# Antibody Fv substitutions at a TFIIS N-terminal domain interface

A lone tryptophan lies among isoleucines and lysines on a largely helical face of the target, the TFIIS N-terminal domain of putative transcription elongation factor S-II from Caenorhabditis elegans. The binder is an antibody Fv directed at this face. All structures and binding effects described here come from computation, and none has been measured.

Target sequence: EETQSLCKQVDDICNNGMESVEQCNKLLDQLSKIPMSIEIIQKTNIGIKVNMMRKKVTDDAVAKRAKNIIKDWKNVVDGK

Starting design: VH: QITLKESGPTLVKPTQTLTLTCTFSGFSLTGFEDAMSWIRQPPGKALEWLASISGFDNKSYNPSLKSRLTVTKDTSKNQVVLTMTNMDPVDTATYYCARLYDFYLDYWGQGTLVTVSS VL: DIQMTQSPSSLSTSVGDRVTITCRASQDNSVFLAWYQQKPGKAPKLLIYDASKLQSGVASRFSGSGSGTDFTFTISSLQPEDVATYFCQQLNFDTLTFGQGTKLEIK

This is the structural model for those sequences.
Amino acid sequence: EETQSLCKQVDDICNNGMESVEQCNKLLDQLSKIPMSIEIIQKTNIGIKVNMMRKKVTDDAVAKRAKNIIKDWKNVVDGK
Amino acid sequence: QITLKESGPTLVKPTQTLTLTCTFSGFSLTGFEDAMSWIRQPPGKALEWLASISGFDNKSYNPSLKSRLTVTKDTSKNQVVLTMTNMDPVDTATYYCARLYDFYLDYWGQGTLVTVSS
Amino acid sequence: DIQMTQSPSSLSTSVGDRVTITCRASQDNSVFLAWYQQKPGKAPKLLIYDASKLQSGVASRFSGSGSGTDFTFTISSLQPEDVATYFCQQLNFDTLTFGQGTKLEIK
């Protein structure tokens, strides 16, 4: 439910382009706090959507944060 | 070396269920940045995307065909399976599997022609 | 949802000519646009990704440009081996959409 709301916010950035570095960082802060599990990844597609955001954003620091969040989520699913 | 190969029946009758298998090698389907996609192409016509499945089992389907499609995978066999129900002659096409890497289809199988006729 | 309108549907021109093919998406601001080449009897081959980036191993005469809803694929100097059908493709959310294709022939 909360994750679904974050999916929509990620979709808005992807569709409308990068809003601002501040708005992207606020969203990434919220994403980093998700207690991630394989169930959430499979039910919400949040991992795929954040990977799309990483590719769309033009700010290198924001893109790197998104990439690191994706890496952390993969590690949780792989049991690390 | 990355390879993909489609297998399954080449002839099905109307109303039957089509099951196609994509066998791949040279990479692992282990995350949500890699996916296997199914695409079809009727003879002489445009490409039409059918379904995709990621390494974490995130699935997506063409909305116009979603009720007829199921995509699954078996990572231990390096296989992805497409099932399409209620086949009709208009579904006659070459069916491809292709790797969706970083949101683009960078490797394609050779395709398999599936004919739907009485 | 997203529809891709590709033009022209066919094109016949001479070796050495500049070729231009366009795609328009029904929804703007996508950067997940690619161009594929499909030779008769073969699977498509990725040429351009991210609208303008050349895939590894693809000749430099191929290029792409555009943003928002309007995208252009160019062959700077047509070669005989470029006879093929060309497709644009866009990803929006979780769906892939292809253009109708442009059949390119040499006079």

Numbering is sequential along each chain and follows no antibody scheme. Binder residues are marked VH or VL, and unmarked residues belong to the target. Each variant is built on and compared with the parent, the best design up to that point.

## 1. VH 56 and VL 32

VH Phe56 to Ile (CDR-H2) with VL Phe32 to Val (CDR-L1) is predicted to stabilize the complex slightly. VH Ile56 gives up Ile38 and Lys74 but keeps Ile41, Val77 and a backbone hydrogen bond to Gln42. VL Val32 only grazes Lys55, whereas the ring covered Met52, Lys55 and Lys56. New contacts elsewhere, including a hydrogen bond from VH Asp102 to Asn51, may offset the lost packing. Both substitutions are carried forward.

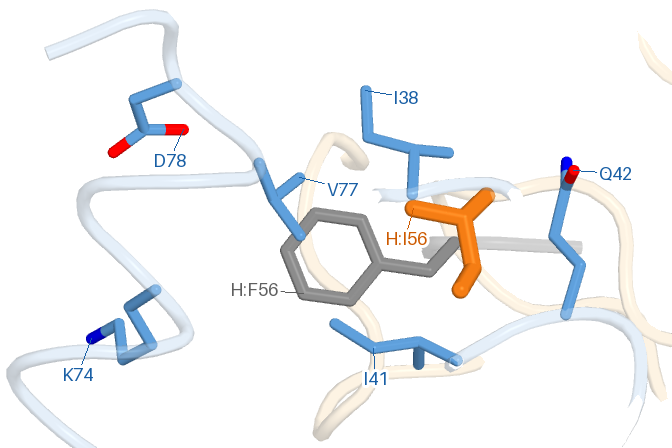
VH Phe56 to Ile, with the old side chain gray, the new one orange, and target residues including Ile41, Gln42 and Val77 blue. Only one of the repeated predictions is pictured each time, with dashes for its possible hydrogen bonds; some don't hold up in repeat predictions, and the text doesn't count them.

## 2. VH 31 and VL 31

Predicted affinity is lower with VH Gly31 to Phe (CDR-H1) and VL Val31 to Leu (CDR-L1). The glycine only brushes Val77, while the new ring also covers Ile41, Trp73 and Lys74. Neighbouring VH Phe32 loses those same partners, suggesting that the rings compete for one patch. VL Leu31 adds Met52 to the existing Lys56 contact, but its own effect cannot be separated.

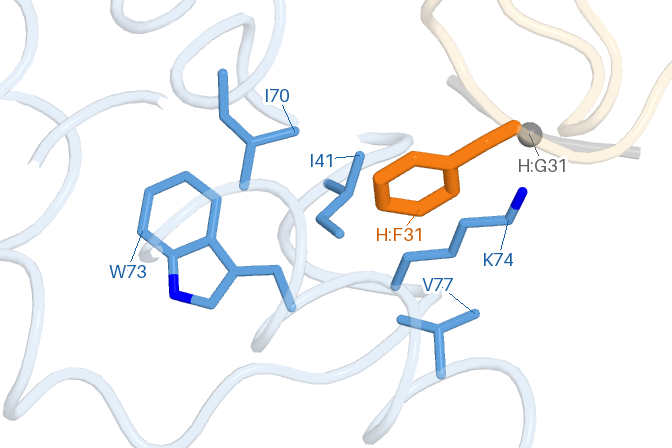
VH Gly31 to Phe beside Ile41, Trp73, Lys74 and Val77.

## 3. VH 102 and VL 31

VH Asp102 to Gln (CDR-H3) with VL Val31 to Tyr is expected to hurt. The aspartate forms salt bridges with Arg54 and Lys55 and a hydrogen bond with Asn51, whereas neutral glutamine offers only a hydrogen bond to Arg54. VL Tyr31 meets Met52 and makes a backbone hydrogen bond to Lys56. The lost charge pairing is the likelier cost.

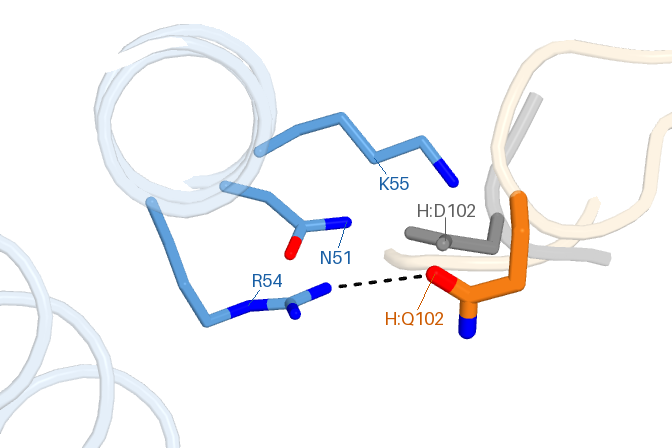
VH Asp102 to Gln with Asn51, Arg54 and Lys55.

## 4. VH 56

VH Ile56 to Tyr leaves predicted affinity about the same. Tyrosine retains Ile41, Val77 and the backbone bond to Gln42, reaches Ile38 and hydrogen bonds to Asp78. Meanwhile, VH Phe32 loses Trp73 and VH Asp102 loses its bond to Asn51, so gains and losses may cancel. The parent keeps isoleucine.

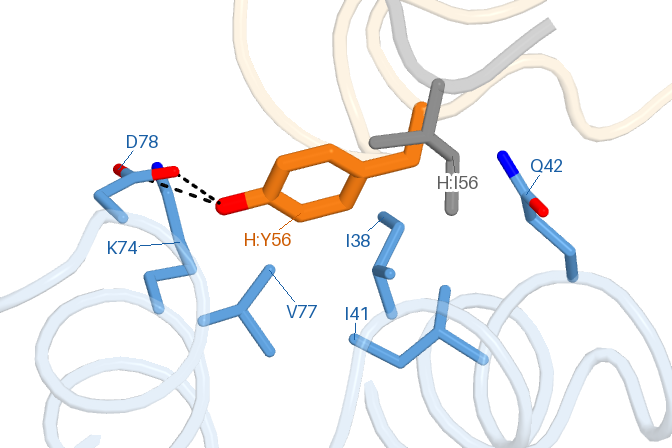
VH Ile56 to Tyr among Ile38, Ile41, Gln42, Val77 and Asp78.

## 5. VH 32, VH 58 and VL 31

Together, VH Phe32 to Leu (CDR-H1), VH Asn58 to Gln (CDR-H2) and VL Val31 to Gln are predicted to destabilize the complex. The phenylalanine spans Ile41, Gly47, Ile70, Trp73, Lys74 and Val77, but leucine reaches only Ile70 and Trp73. VH Gln58 trades a hydrogen bond to the Gln42 backbone for one to Asn45, and VL Gln31 adds one to Lys56. An underfilled hydrophobic patch is a plausible cause, although no substitution is isolated.

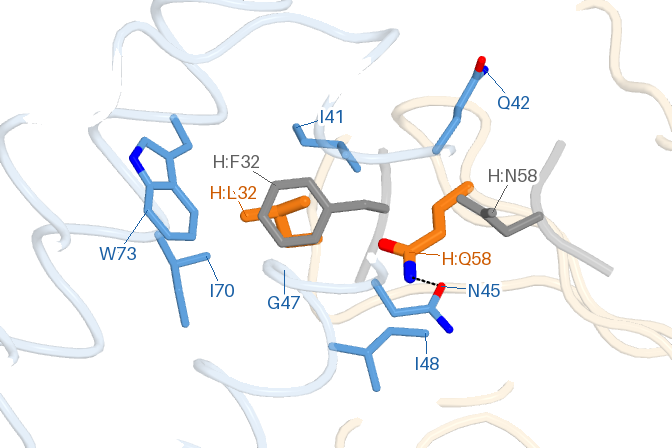
VH Phe32 to Leu and VH Asn58 to Gln with Ile41, Gln42, Asn45, Ile70 and Trp73.

## 6. VH 56, VH 102 and VH 103

With VH Ile56 to Thr, VH Asp102 to Arg and VH Phe103 to Tyr (CDR-H3), predicted affinity is far lower. The Fv cannot be placed reliably, so its new contacts are unknown. In the parent, VH Asp102 pairs with Arg54 and Lys55, which would probably repel an arginine. The other substitutions add hydroxyl groups where VH Ile56 meets Ile41 and Val77 and where VH Phe103 lies against Ile48, Asn51, Met52 and Lys55.

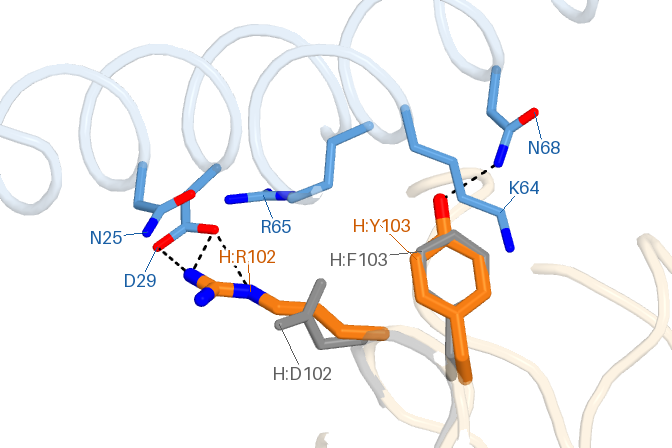
VH Asp102 to Arg and VH Phe103 to Tyr near Asn25, Asp29, Lys64 and Arg65, with the parent laid onto the variant's pose.

## 7. VH 35 and VH 56

Pairing VH Ala35 to Gly (CDR-H1) with VH Ile56 to Phe is expected to hurt. VH Phe56 regains Ile38 and Lys74, and neither residue at VH 35 steadily touches the target. However, VH Phe32 loses Trp73 and Lys74. Glycine may loosen CDR-H1, or the restored ring may shift it, though the similarly large tyrosine is tolerated in variant 4.

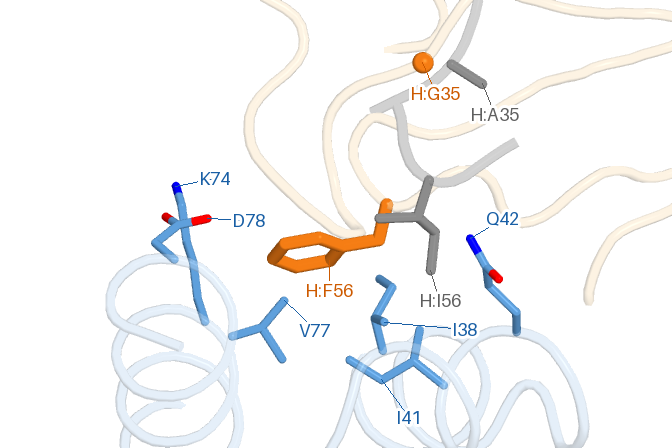
VH Ile56 to Phe and VH Ala35 to Gly with Ile38, Ile41, Lys74 and Val77.

## 8. VL 29

VL Asn29 to Ile (CDR-L1) is predicted to destabilize the complex greatly. The asparagine makes only glancing contact with Asn15, and the variant has no dependable binding geometry. The contacts do not explain so large an effect, and the parent stands.

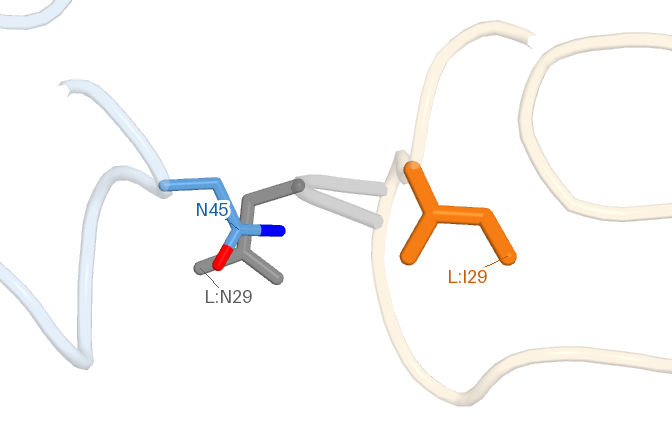
VL Asn29 to Ile near Asn45, with the parent laid onto the variant's pose.

## 9. VH 32, VH 103 and VL 30

VH Phe32 to Tyr, VH Phe103 to Ile and VL Ser30 to Lys (CDR-L1) are together expected to hurt severely. The modelled placement is too uncertain to assign contacts. Judging from the parent, tyrosine could bring a hydroxyl into the nonpolar patch at Trp73, isoleucine could cover Met52 and Lys55 less well than a ring, and lysine could be repelled by Lys56, which the serine just reaches.

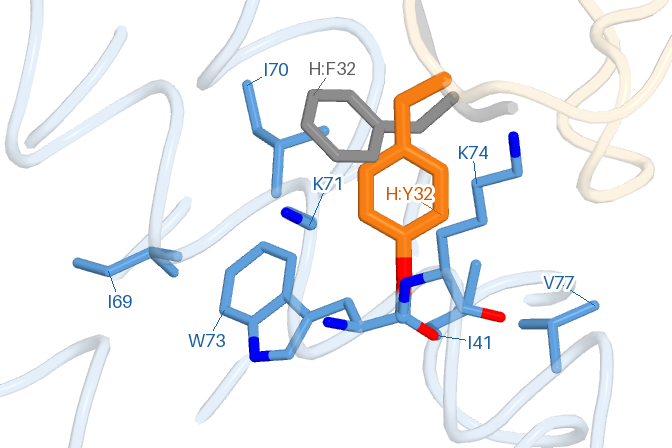
VH Phe32 to Tyr near Ile41, Ile70 and Trp73, with the parent laid onto the variant's pose.

## 10. VH 31, VH 33 and VL 29

VH Gly31 to Asp, VH Glu33 to Leu (CDR-H1) and VL Asn29 to Ile give higher predicted affinity. VH Asp31 takes over the salt bridge to Lys74 from VH Glu33, while VH Leu33 rests against Ile48, Asn51 and Lys74. The loop thus keeps its charge pair and adds nonpolar packing, which may explain the gain. VL Ile29 only skims Lys56. Given its large predicted penalty alone in variant 8, its effect appears to depend on context. All three substitutions enter the parent.

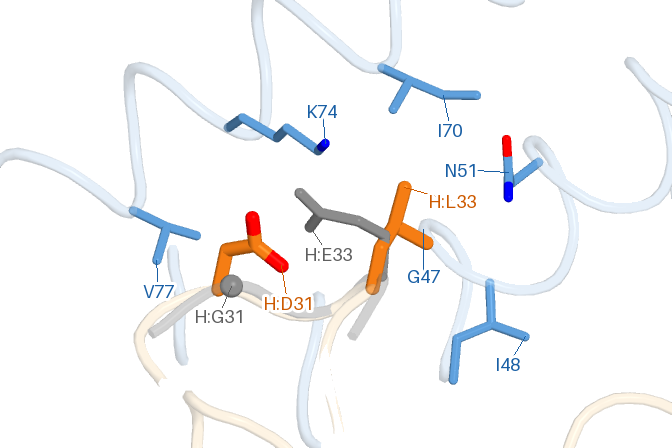
VH Glu33 to Leu and VH Gly31 to Asp with Ile48, Asn51 and Lys74.

## 11. VL 31

VL Val31 to Lys is predicted to be roughly neutral. In this parent the valine only brushes Lys55, and the lysine does likewise. Its charge may escape into solvent, avoiding a penalty near this basic surface. Valine is retained.

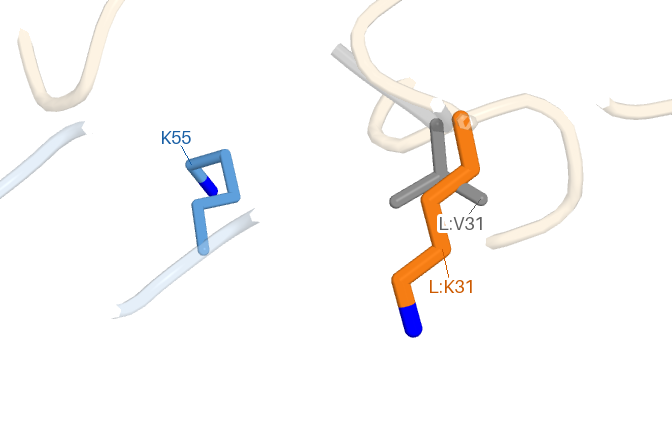
VL Val31 to Lys beside Lys55.

## 12. VH 31 and VL 32

After VH Asp31 to Ser and VL Val32 to Ile, predicted affinity is slightly lower. Serine cannot form the salt bridge to Lys74 and scarcely reaches it. VL Ile32 contacts Met52, Lys55 and Lys56, as valine does in the current parent, so the missing charge is the more probable cause.

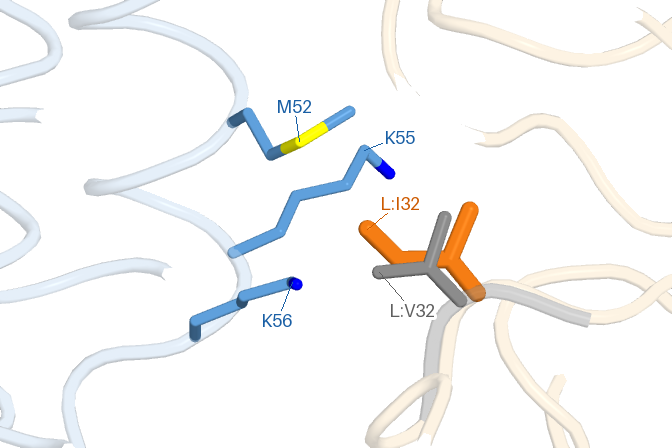
VL Val32 to Ile with Met52, Lys55 and Lys56.

## 13. VH 56, VL 29 and VL 30

Combining VH Ile56 to Phe, VL Ile29 to Tyr and VL Ser30 to Trp is predicted to destabilize the complex strongly. VH Phe56 adds Val77, and VL Tyr29 settles against Asn15. VL Trp30 leaves Lys56 for Cys14 and Met52 and hydrogen bonds to Asn15. Elsewhere, VH Phe32 loses Val77, VH Phe103 loses Ile48 and VL Val32 loses Lys56. The added bulk may unseat the Fv, though the contacts do not account for the size of the effect.

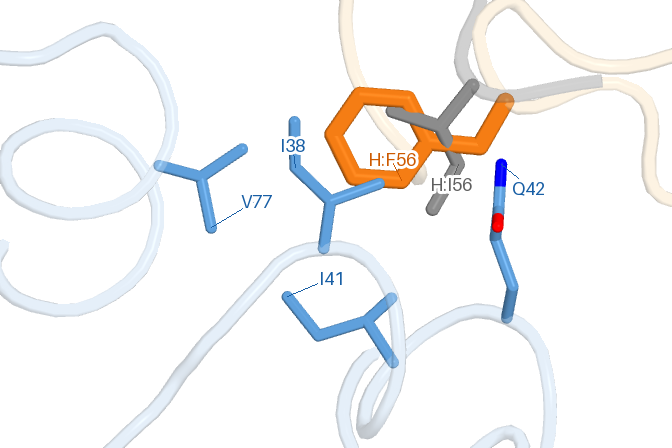
VH Ile56 to Phe among Ile38, Ile41, Gln42 and Val77.

## 14. VH 104

VH Tyr104 to Gln (CDR-H3) is expected neither to help nor to hurt appreciably. Tyrosine has marginal contact with Lys55, and glutamine has no persistent partner, consistent with a peripheral position. The substitution is not kept.

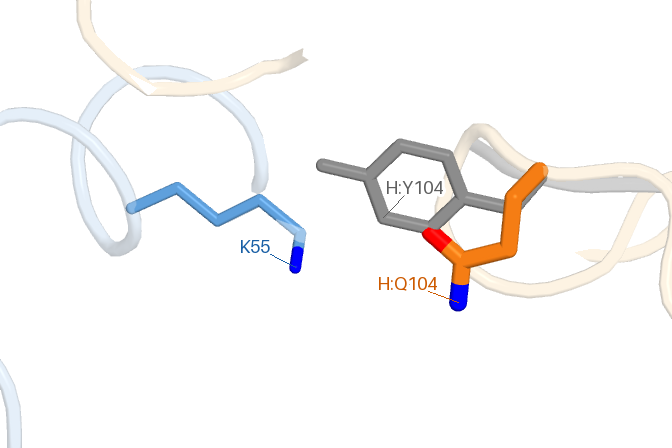
VH Tyr104 to Gln with Lys55.

## 15. VH 30 and VH 102

With VH Thr30 to Leu (CDR-H1) and VH Asp102 to Glu, predicted affinity is essentially unchanged. Either residue at VH 30 merely grazes Val77. Glutamate loses the Lys55 salt bridge but keeps the bonds to Asn51 and Arg54, suggesting that charge matters more here than exact length. The parent remains as it is.

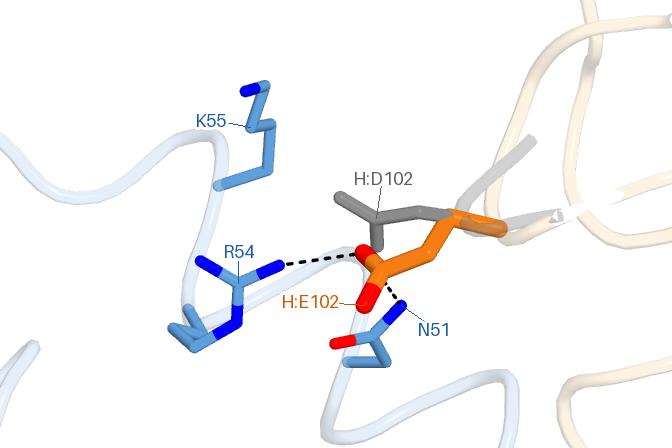
VH Asp102 to Glu with Asn51, Arg54 and Lys55.

## 16. VL 91

VL Leu91 to Ile (CDR-L3) is predicted to stabilize the complex. Both isomers touch Met52 only lightly, while VL Asp50 in CDR-L2 gains packing against Lys55. Branching closer to the backbone may adjust the neighbouring loops, but the direct contacts do not explain the gain. The substitution is carried forward.

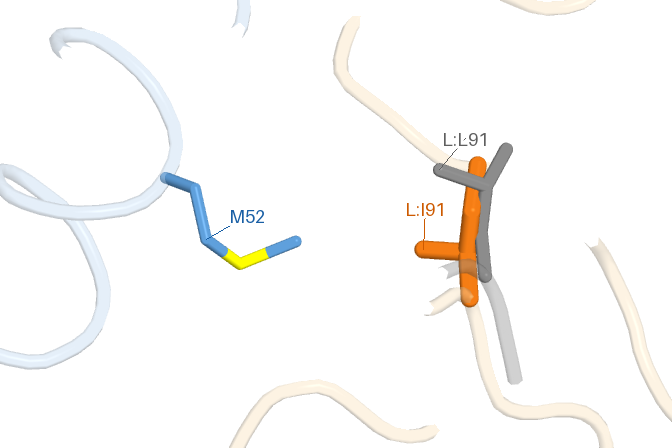
VL Leu91 to Ile beside Met52.

## The resulting design and the target's preferences

Variant 16 is the best design overall, with far higher predicted affinity than the start and a confidently modelled interface. It carries VH Asp31, VH Leu33, VH Ile56, VL Ile29, VL Val32 and VL Ile91.

Final design: VH: QITLKESGPTLVKPTQTLTLTCTFSGFSLTDFLDAMSWIRQPPGKALEWLASISGIDNKSYNPSLKSRLTVTKDTSKNQVVLTMTNMDPVDTATYYCARLYDFYLDYWGQGTLVTVSS VL: DIQMTQSPSSLSTSVGDRVTITCRASQDISVVLAWYQQKPGKAPKLLIYDASKLQSGVASRFSGSGSGTDFTFTISSLQPEDVATYFCQQINFDTLTFGQGTKLEIK

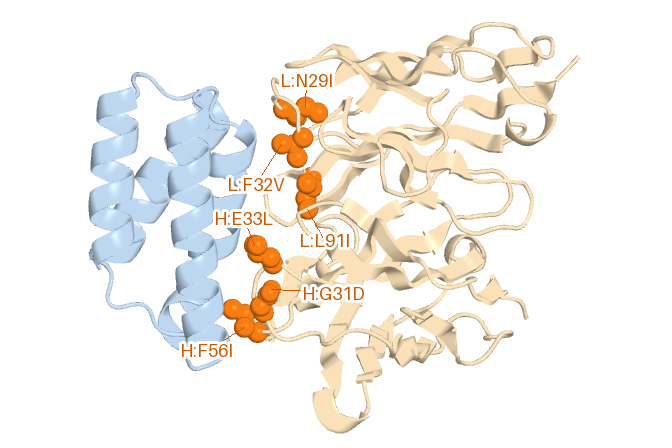
The whole final complex, with the target pale blue, the binder pale orange and side chains that differ from the start as orange spheres.

The predictions favor two aromatic anchors flanked by acids. VH Phe32 covers the hydrophobic patch around Trp73, and VH Phe103 lies across Asn51, Met52 and Lys55. Every variant replacing either ring fares worse, although always alongside other substitutions. Carboxylates match the target's basic residues: VH Asp31 at Lys74, VH Asp102 at Arg54 and Lys55, and VL Asp50 at Lys55. Glutamate also appears acceptable at VH 102.

Around these, the predictions favor moderately sized aliphatic side chains: leucine at VH 33, valine at VL 32, and isoleucine at VL 91 and VH 56, with tyrosine about equal at the latter. VH Asn58 and the VH 56 backbone supply hydrogen bonds at Gln42, and VL Phe93 covers Cys14, Lys49 and Met52. VL 31 tolerates lysine, and VH 104 tolerates glutamine.

The predictions argue against a neutral or positive residue at VH 102, a competing ring at VH 31, and large aromatics together at VL 29 and VL 30. Lightly contacting positions such as VL 29 also call for care, since a substitution there can be costly in one background and accommodated in another.